Student: The target is a bacterial VOC family protein: MRSFHHMGLPTDERQPGEEYVAETKVYVTDPRAHRYKVEYLRYEPDTPVTGPVRDLPHIAYKVDDFETAMAEGKVLLGPFNPTPGLRVVFVEIDGAVVEFMEFERDSDLPWG

The starting binder is a nanobody: EVQLVESGGGLVQAGGSLRLSCVASGIISLKYLSAWYRQPPGNERDWVATIFKDNEHYADSVKGRFTVSRDNAKNTLYLQMNSLEPEDTATYYCWDGKEDIWGQGTLVTVSS

Backbone model:
Amino acid sequence: MRSFHHMGLPTDERQPGEEYVAETKVYVTDPRAHRYKVEYLRYEPDTPVTGPVRDLPHIAYKVDDFETAMAEGKVLLGPFNPTPGLRVVFVEIDGAVVEFMEFERDSDLPWG
Amino acid sequence: EVQLVESGGGLVQAGGSLRLSCVASGIISLKYLSAWYRQPPGNERDWVATIFKDNEHYADSVKGRFTVSRDNAKNTLYLQMNSLEPEDTATYYCWDGKEDIWGQGTLVTVSS
């Protein structure tokens, strides 16, 4: 099943509470702190992330069959672990950037 | 010229091993995001394994049998395939995620 998790929004502006993700050279905010579940992403100029994942908003879903979800679109980035216990992949589906998230256990879910 | 070249495919008996290589040339760097995919005869291309920086991820069907690795000095991606089964028969493709470039593939045939 697919559960909404967050919308990712690239920005040039520093945001309160940013944390750095070295693998993708990006500062990200915790979407749980946003009333509409927005994750702001501020990429460094030399980020290895390119194309739609770098340039466009994305919508993210928690999934329980990661490989099936991954196969529904064209892989743009990943799989990778932005934090221990979480595997993600970005795919292009119908022109949209979609992130699928697999949590190792329910206690790692940001909403509860 | 910018390209990925796979090698190491061939005919092997079930239970056997092969090591595939993918050499990148031109401006392609495999050090951030690269992967192996495979296309069984008459089927769609399936994800096999990804390496992102220092993290390896595997499809469930190959976990524990296949190992992806990278030699950054040689700009080469490897796939070590052990305990091969007939269901592993496919053309194996190397993918570079930064440039979104595919190799031409190398055929692996596993006989029973």
């Amino acid at each position: 099943m697919r559960s909404f998790h967050h919308m990712g929004l690239p920005t040039d502006e520093r945001q309160p509470g940013e944390e750095y993700v070295a693998e993708t050279k990006v500062y990200v905010t915790d979407p749980r702190a946003h009333r509409y579940k927005v994750e702001y992403l501020r990429y460094e100029p030399d980020t290895p992330v390119t194309g739609p994942v770098r340039d466009l908003p994305h919508i993210a879903y928690k999934v329980d069959d990661f490989e099936t979800a991954m196969a529904e679109g064209k892989v743009l980035l990943g799989p990778f672990n932005p934090t221990p216990g979480l595997r993600v992949v970005f795919v292009e589906i119908d022109g949209a950037v979609v992130e699928f998230m697999e949590f190792e256990r329910d206690s790692d879910l940001p909403w509860g | 010229e910018v390209q990925l070249v796979e090698s190491g495919g061939g005919l092997v008996q079930a239970g056997g091993s092969l090591r595939l290589s993918c050499v990148a040339s031109g401006i392609i760097s495999l050090k951030y995001l690269s992967a192996w995919y495979r296309q069984p005869p008459g089927n769609e291309r399936d994800w096999v394994a990804t390496i992102f920086k220092d993290n390896e991820h595997y499809a469930d069907s190959v976990k524990g049998r296949f190992t992806v690795s990278r030699d950054n000095a040689k700009n080469t991606l490897y796939l070590q395939m052990n305990s091969l089964e007939p269901e592993d028969t496919a053309t194996y493709y190397c993918w570079d995620g930064k440039e979104d470039i595919w190799g031409q593939g190398t055929l692996v045939t596993v006989s029973s």

Tutor: All structures and binding effects here are model predictions, so experiments might show something different.

Student: The first step mutates binder histidine 57, numbered sequentially along the chain, to asparagine. This CDR2 histidine rests on the target's Pro79, Phe80 and Arg87 and hydrogen-bonds to Asn81. Is affinity likely to rise or fall?

Tutor: It is predicted to rise, and this becomes the working design. Asn57 gives up Phe80 but keeps the other contacts, including the hydrogen bond. A smaller polar group may fit more comfortably against this target loop.

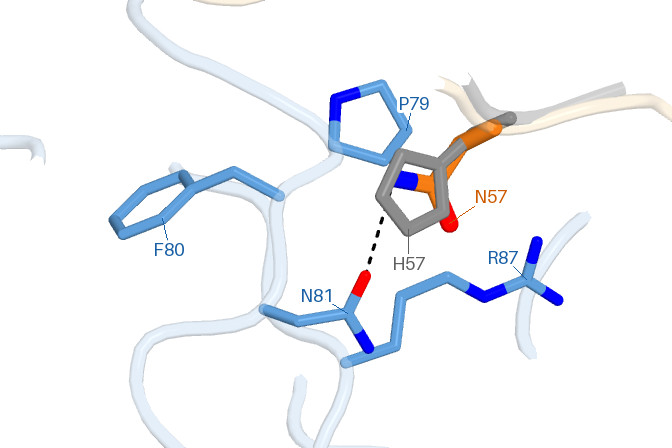
Histidine 57 to asparagine beside target Pro79, Phe80, Asn81 and Arg87, with the old side chain gray, the new one orange and target residues blue. Each close-up shows one of several predicted models, with close polar atoms joined by dashes; the discussion ignores those that don't recur across predictions.

Student: Next come binder tyrosine 32 to isoleucine and asparagine 57 to aspartate. Tyr32, in CDR1, leans on target Pro48, while Asn57 meets Pro79, Asn81 and Arg87. Better, worse or a tie?

Tutor: Worse, by prediction. Asp57 forms a salt bridge with Arg87 but loses the Asn81 hydrogen bond, and Ile32 only grazes Pro48. Binder Asn55 gains a hydrogen bond to Glu23, while Leu33 leaves Gly78. The salt bridge apparently cannot offset the losses, though either mutation could be responsible.

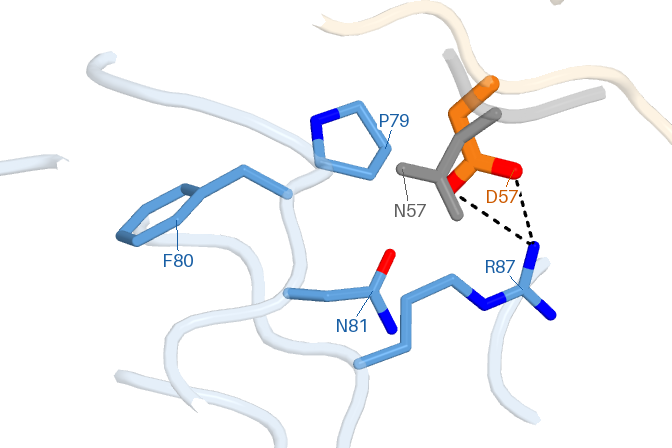
Asparagine 57 to aspartate, with target Pro79, Phe80, Asn81 and Arg87.

Student: Take binder threonine 50 to valine with tyrosine 58 to valine, both in CDR2. Thr50 touches target Pro79, and Tyr58 makes a backbone hydrogen bond with Arg87. Are they worth keeping?

Tutor: No, predicted binding declines sharply, and no reliable complex emerges. Valine resembles threonine in shape but lacks its hydroxyl, and it also replaces a large ring at 58. Either loss might matter.

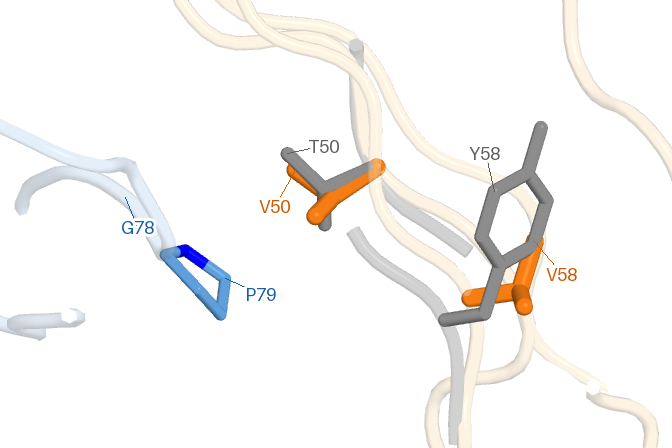
Threonine 50 and tyrosine 58 to valine, overlaid on the earlier pose near target Gly78 and Pro79.

Student: What about binder threonine 50 to phenylalanine with lysine 53 to glutamate? Thr50 meets Pro79; Lys53 touches target Glu23 and hydrogen-bonds to the Ala22 backbone. Would this variant be preferred?

Tutor: No, the working design is expected to bind far better, and the variant cannot be placed with confidence. The ring may crowd Pro79, or Glu53 may repel Glu23; this step cannot separate them.

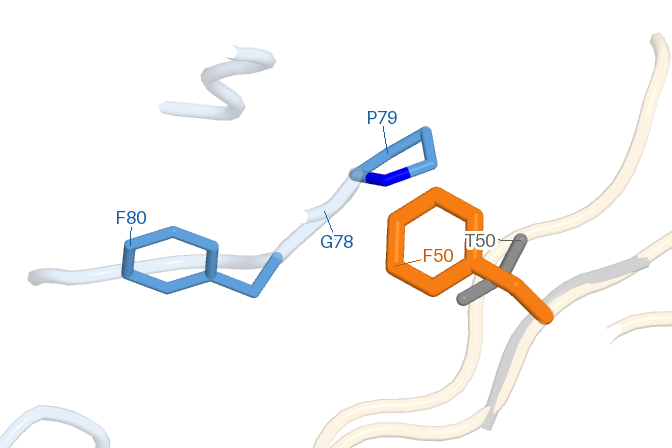
Threonine 50 to phenylalanine, overlaid on the earlier pose near target Gly78, Pro79 and Phe80.

Student: Binder phenylalanine 52, in CDR2, lies against target Glu23, Thr24, Leu77 and Phe80. Does phenylalanine 52 to histidine gain or lose affinity?

Tutor: The prediction is a large loss. His52 retains only Phe80. A smaller, more polar ring probably suits the greasy surface of Leu77 and Phe80 poorly.

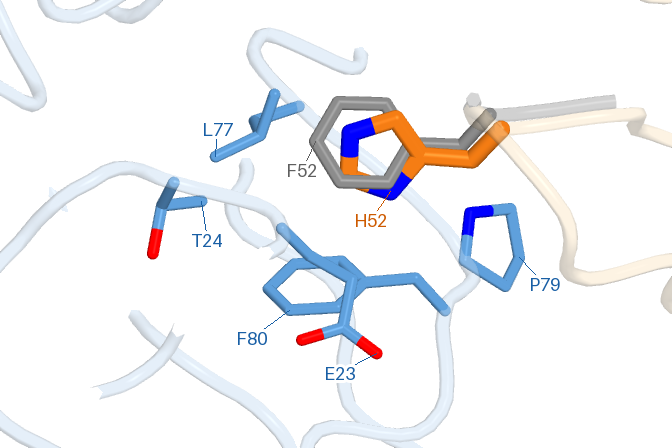
Phenylalanine 52 to histidine, with target Glu23, Thr24, Leu77, Pro79 and Phe80.

Student: Binder Asn55, also in CDR2, hydrogen-bonds to the backbone of target Asn81. How would you tag asparagine 55 to aspartate?

Tutor: Better in the model, so it joins the working design. Asp55 keeps that bond and settles against Phe80 and Asn81. The closer fit seemingly outweighs having the like charge of Glu23 nearby and losing the bond from binder Lys53 to Ala22.

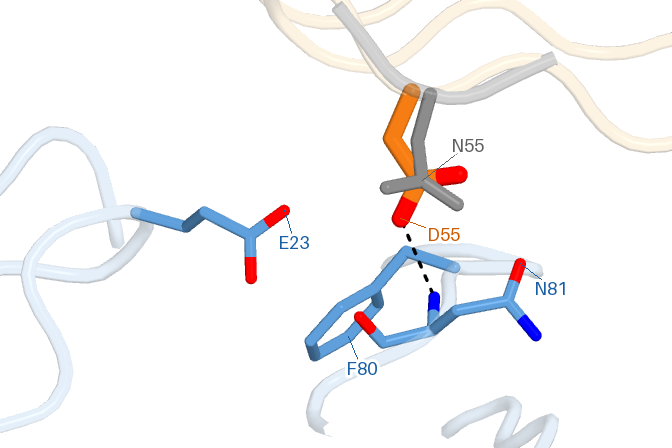
Asparagine 55 to aspartate, with target Glu23, Phe80 and Asn81.

Student: Is binder phenylalanine 52 to lysine worth adopting, given the ring's contacts with Glu23, Thr24, Leu77 and Phe80?

Tutor: No, computed binding drops steeply, leaving no trustworthy pose. Lysine could in principle pair with Glu23, but burying a charge beside Leu77 and Phe80 is probably too costly.

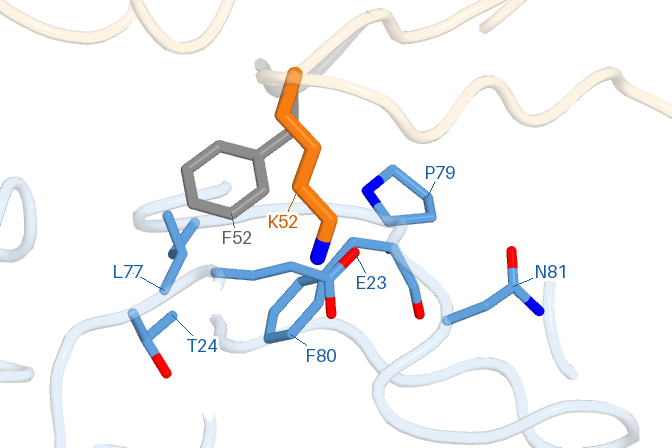
Phenylalanine 52 to lysine, overlaid on the earlier pose near target Glu23, Thr24, Leu77, Phe80 and Asn81.

Student: Binder Asp55 sits near target Glu23, touches Phe80 and bonds to the Asn81 backbone. Would aspartate 55 to leucine be preferred?

Tutor: No, the working design is predicted to bind much better. Leu55 touches only Glu23, and binder Lys53 loses a hydrogen bond to that residue's backbone. Leucine removes the repulsion but cannot hydrogen-bond through its side chain, which suggests the link to Asn81 matters more.

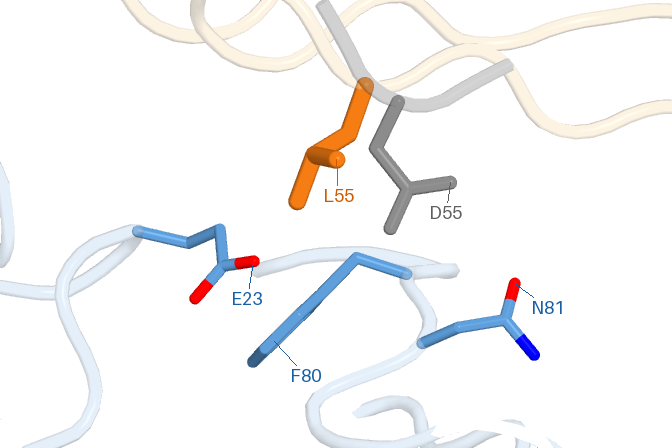
Aspartate 55 to leucine, with target Glu23, Phe80 and Asn81.

Student: Now binder threonine 50 to tryptophan, alone, at the contact with target Pro79. Does affinity go up or down?

Tutor: Far down, the model predicts, with no credible docking. There is probably too little room beside Pro79. Since the valine and phenylalanine variants also lack the hydroxyl, that group may matter as well as size.

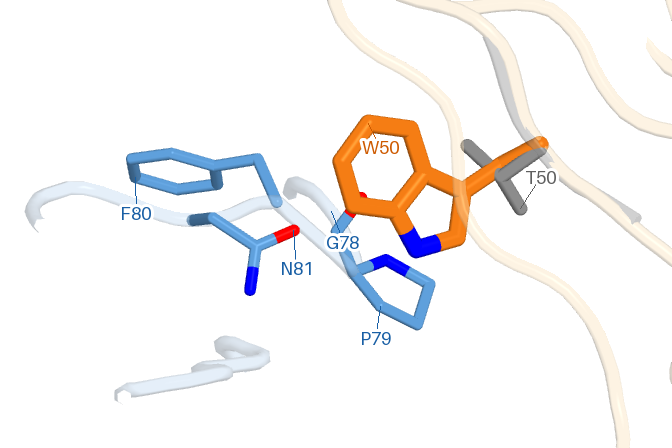
Threonine 50 to tryptophan, overlaid on the earlier pose near target Gly78, Pro79, Phe80 and Asn81.

Student: Binder tyrosine 32 to methionine replaces the ring resting on target Pro48. Better, worse or a tie?

Tutor: A predicted tie, so Tyr32 stays. Met32 also rests on Pro48, suggesting that a flexible nonpolar chain covers the proline about as well.

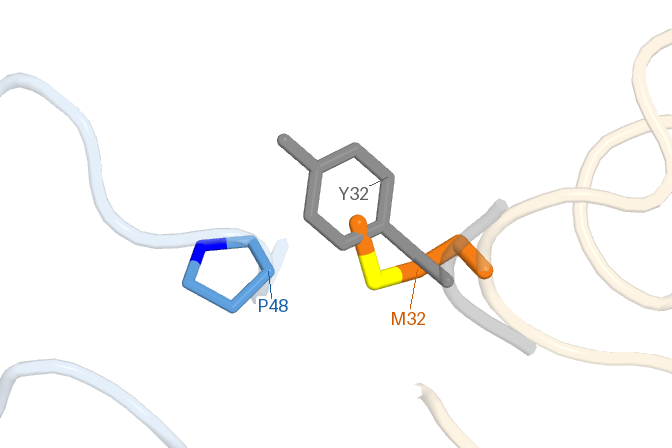
Tyrosine 32 to methionine, with target Pro48.

Student: Binder Glu56, in CDR2, only brushes target Asn81. Is glutamate 56 to leucine worth keeping?

Tutor: Not especially; expected binding hardly changes, and Glu56 remains. Leucine likewise just skims Asn81, so this side chain probably contributes little.

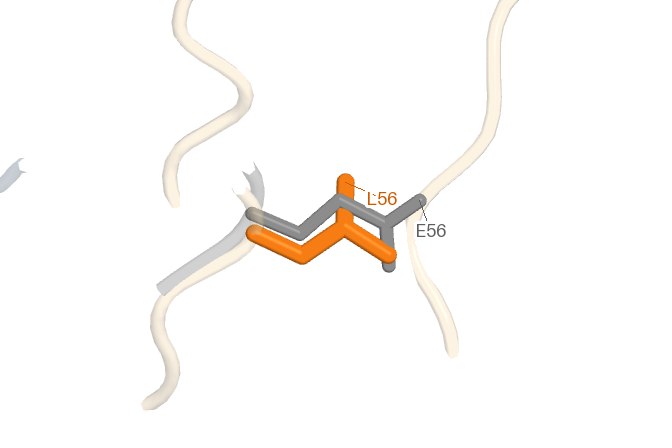
Glutamate 56 to leucine, with no target residue near enough to draw.

Student: Binder Asn57 touches target Pro79 and Arg87 and bonds to Asn81. Would asparagine 57 to tyrosine be preferred?

Tutor: No, the working design binds better in the prediction. Tyr57 meets Pro79, Phe80 and Asn81, bonding to the Asn81 backbone, but leaves Arg87. Although binder Tyr32 gains Leu77, Phe52 loses Thr24, and Asp55 loses both Phe80 and its hydrogen bond. The large ring seems to displace its neighbors.

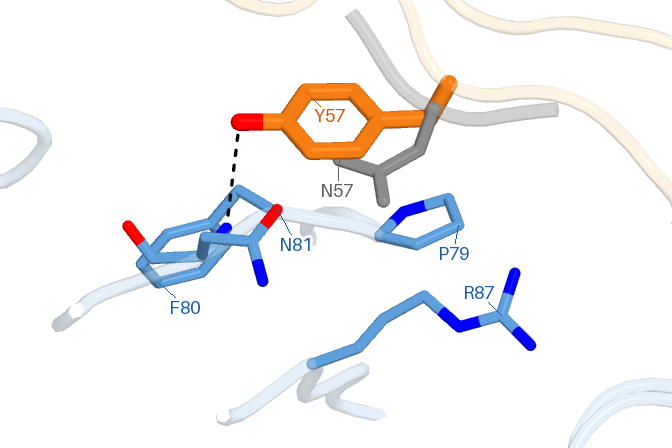
Asparagine 57 to tyrosine, with target Pro79, Phe80, Asn81 and Arg87.

Student: Does binder tyrosine 32 to asparagine, again at the Pro48 contact, gain or lose affinity?

Tutor: Likely neither; modelled affinity holds, and the working design is unchanged. Asn32 hydrogen-bonds to the Pro48 backbone and binder Phe52 reaches Pro48, while Lys53 lets go of Glu23. These shifts may roughly cancel.

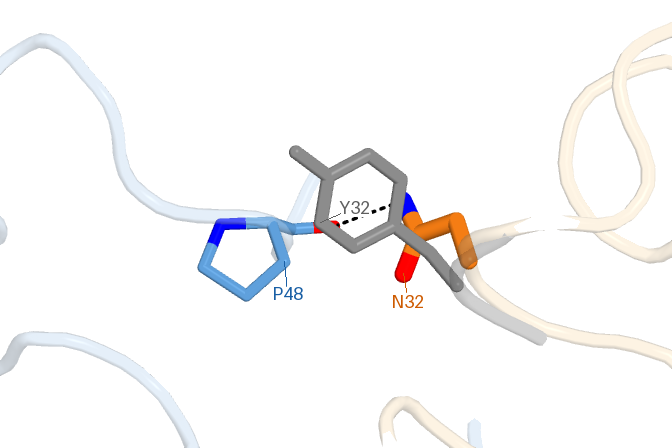
Tyrosine 32 to asparagine, with target Pro48.

Student: Consider binder aspartate 55 to glutamate with aspartate 100 to serine. Asp55 holds target Phe80 and Asn81 near Glu23, and Asp100, in CDR3, forms a salt bridge with Lys74. Which tag applies?

Tutor: Much worse, as predicted, with no dependable bound structure. The longer Glu55 may misplace its charge, and serine cannot form the salt bridge. Either or both could explain it.

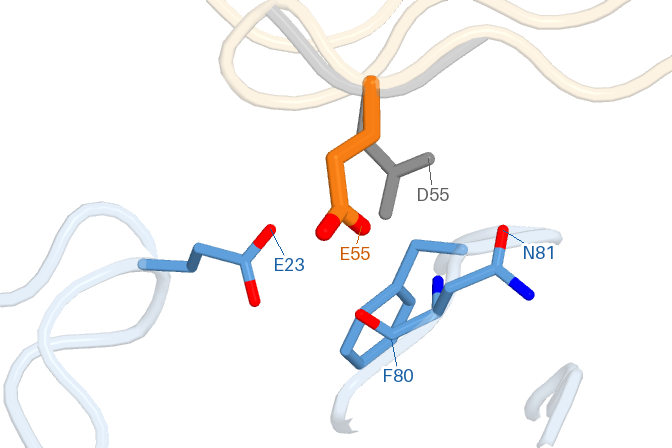
Aspartate 55 to glutamate, overlaid on the earlier pose near target Glu23, Phe80 and Asn81.

Student: Would binder phenylalanine 52 to tryptophan, amid Glu23, Thr24, Leu77 and Phe80, be worth keeping?

Tutor: Not particularly; predicted binding barely moves, so Phe52 stays. Trp52 keeps those partners and adds Pro48 and Val49. Binder Tyr32 bonds to the target's Thr50 and Lys53 reaches Pro48, but Lys53 no longer packs against Glu23, nor Asp55 against Asn81. The site seems to accept extra nonpolar bulk without rewarding it.

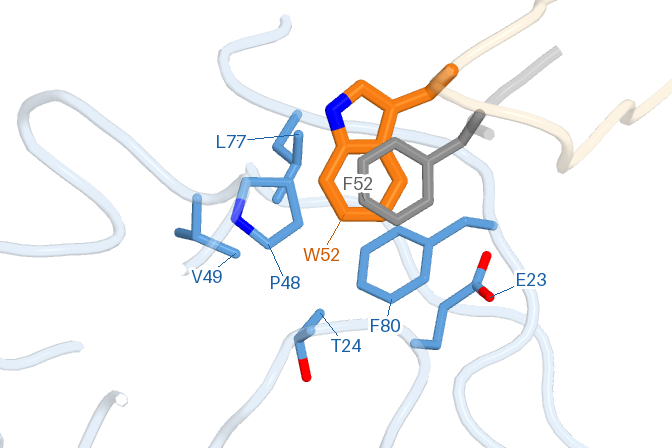
Phenylalanine 52 to tryptophan, with target Glu23, Thr24, Pro48, Val49, Leu77 and Phe80.

Student: Would binder asparagine 57 to arginine be preferred, where Asn57 meets Pro79, Asn81 and Arg87?

Tutor: No, the working design is computed to bind far better, and the variant's placement is uncertain. Arginine probably brings too much bulk, plus a positive charge beside target Arg87.

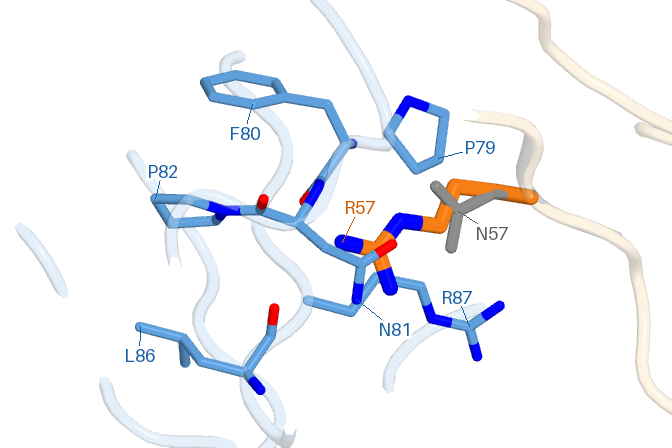
Asparagine 57 to arginine, overlaid on the earlier pose near target Pro79, Phe80, Asn81, Pro82, Leu86 and Arg87.

Student: Take binder phenylalanine 52 to methionine with lysine 53 to tyrosine. Phe52 touches Glu23, Thr24, Leu77 and Phe80; Lys53 lies against Glu23 and bonds to its backbone. Gain or loss?

Tutor: A predicted gain, and both enter the working design. Met52 keeps all but Thr24, and Tyr53 rests on Glu23 without the hydrogen bond. Binder Tyr32 gains Leu77, and Lys98 in CDR3 bonds to the Pro48 backbone. Flexible, nonpolar methionine may let the loops settle closer, but neither mutation can be credited alone.

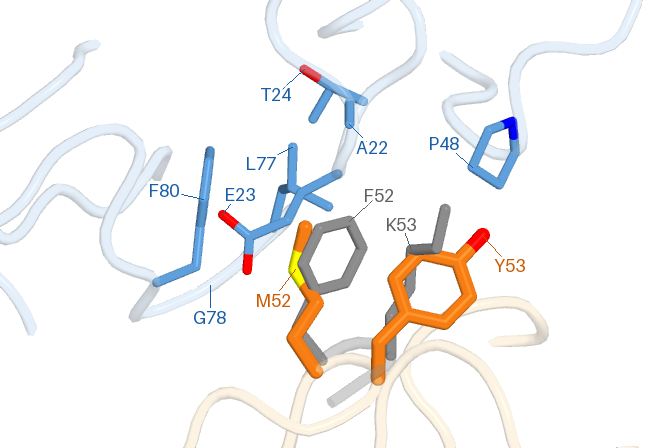
Phenylalanine 52 to methionine and lysine 53 to tyrosine, with target Ala22, Glu23, Thr24, Pro48, Leu77, Gly78 and Phe80.

Student: Which design is best overall?

Tutor: That one, carrying Met52, Tyr53, Asp55 and Asn57. It is predicted to bind far better than the start, with a confidently modelled interface.

Its sequence is: EVQLVESGGGLVQAGGSLRLSCVASGIISLKYLSAWYRQPPGNERDWVATIMYDDENYADSVKGRFTVSRDNAKNTLYLQMNSLEPEDTATYYCWDGKEDIWGQGTLVTVSS

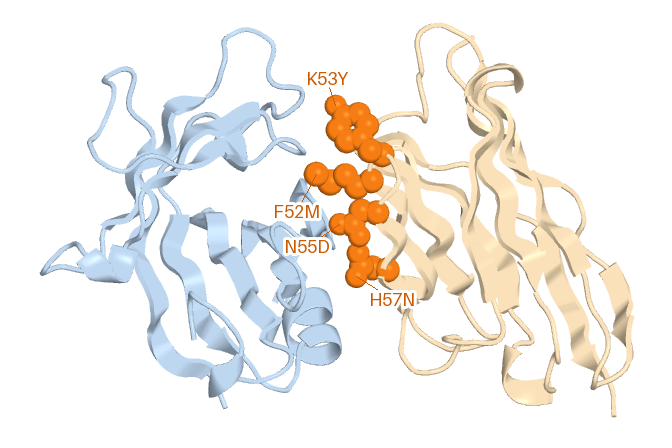
The final complex, with the target pale blue, the binder pale orange and side chains differing from the start as orange spheres.

Student: So what does this target want from a binder?

Tutor: The predictions favor a close fit of CDR2 against target Leu77 through Asn81, flanked by Glu23 and Arg87. On the binder, they favor threonine at 50, a sizeable nonpolar residue at 52, and short hydrogen-bonding side chains reaching Asn81: aspartate at 55 and asparagine at 57. Tyrosine suits 53, at least alongside Met52. Positions 32 and 56 look more tolerant.

The final model also keeps binder Leu33 on Leu77, framework Trp47 on Pro79 and the helix bearing Glu67 and Met70, and Asp100 paired with Lys74, though none is tested alone. The predictions argue against bulk at 50 or 57, histidine or lysine at 52, and leucine at 55.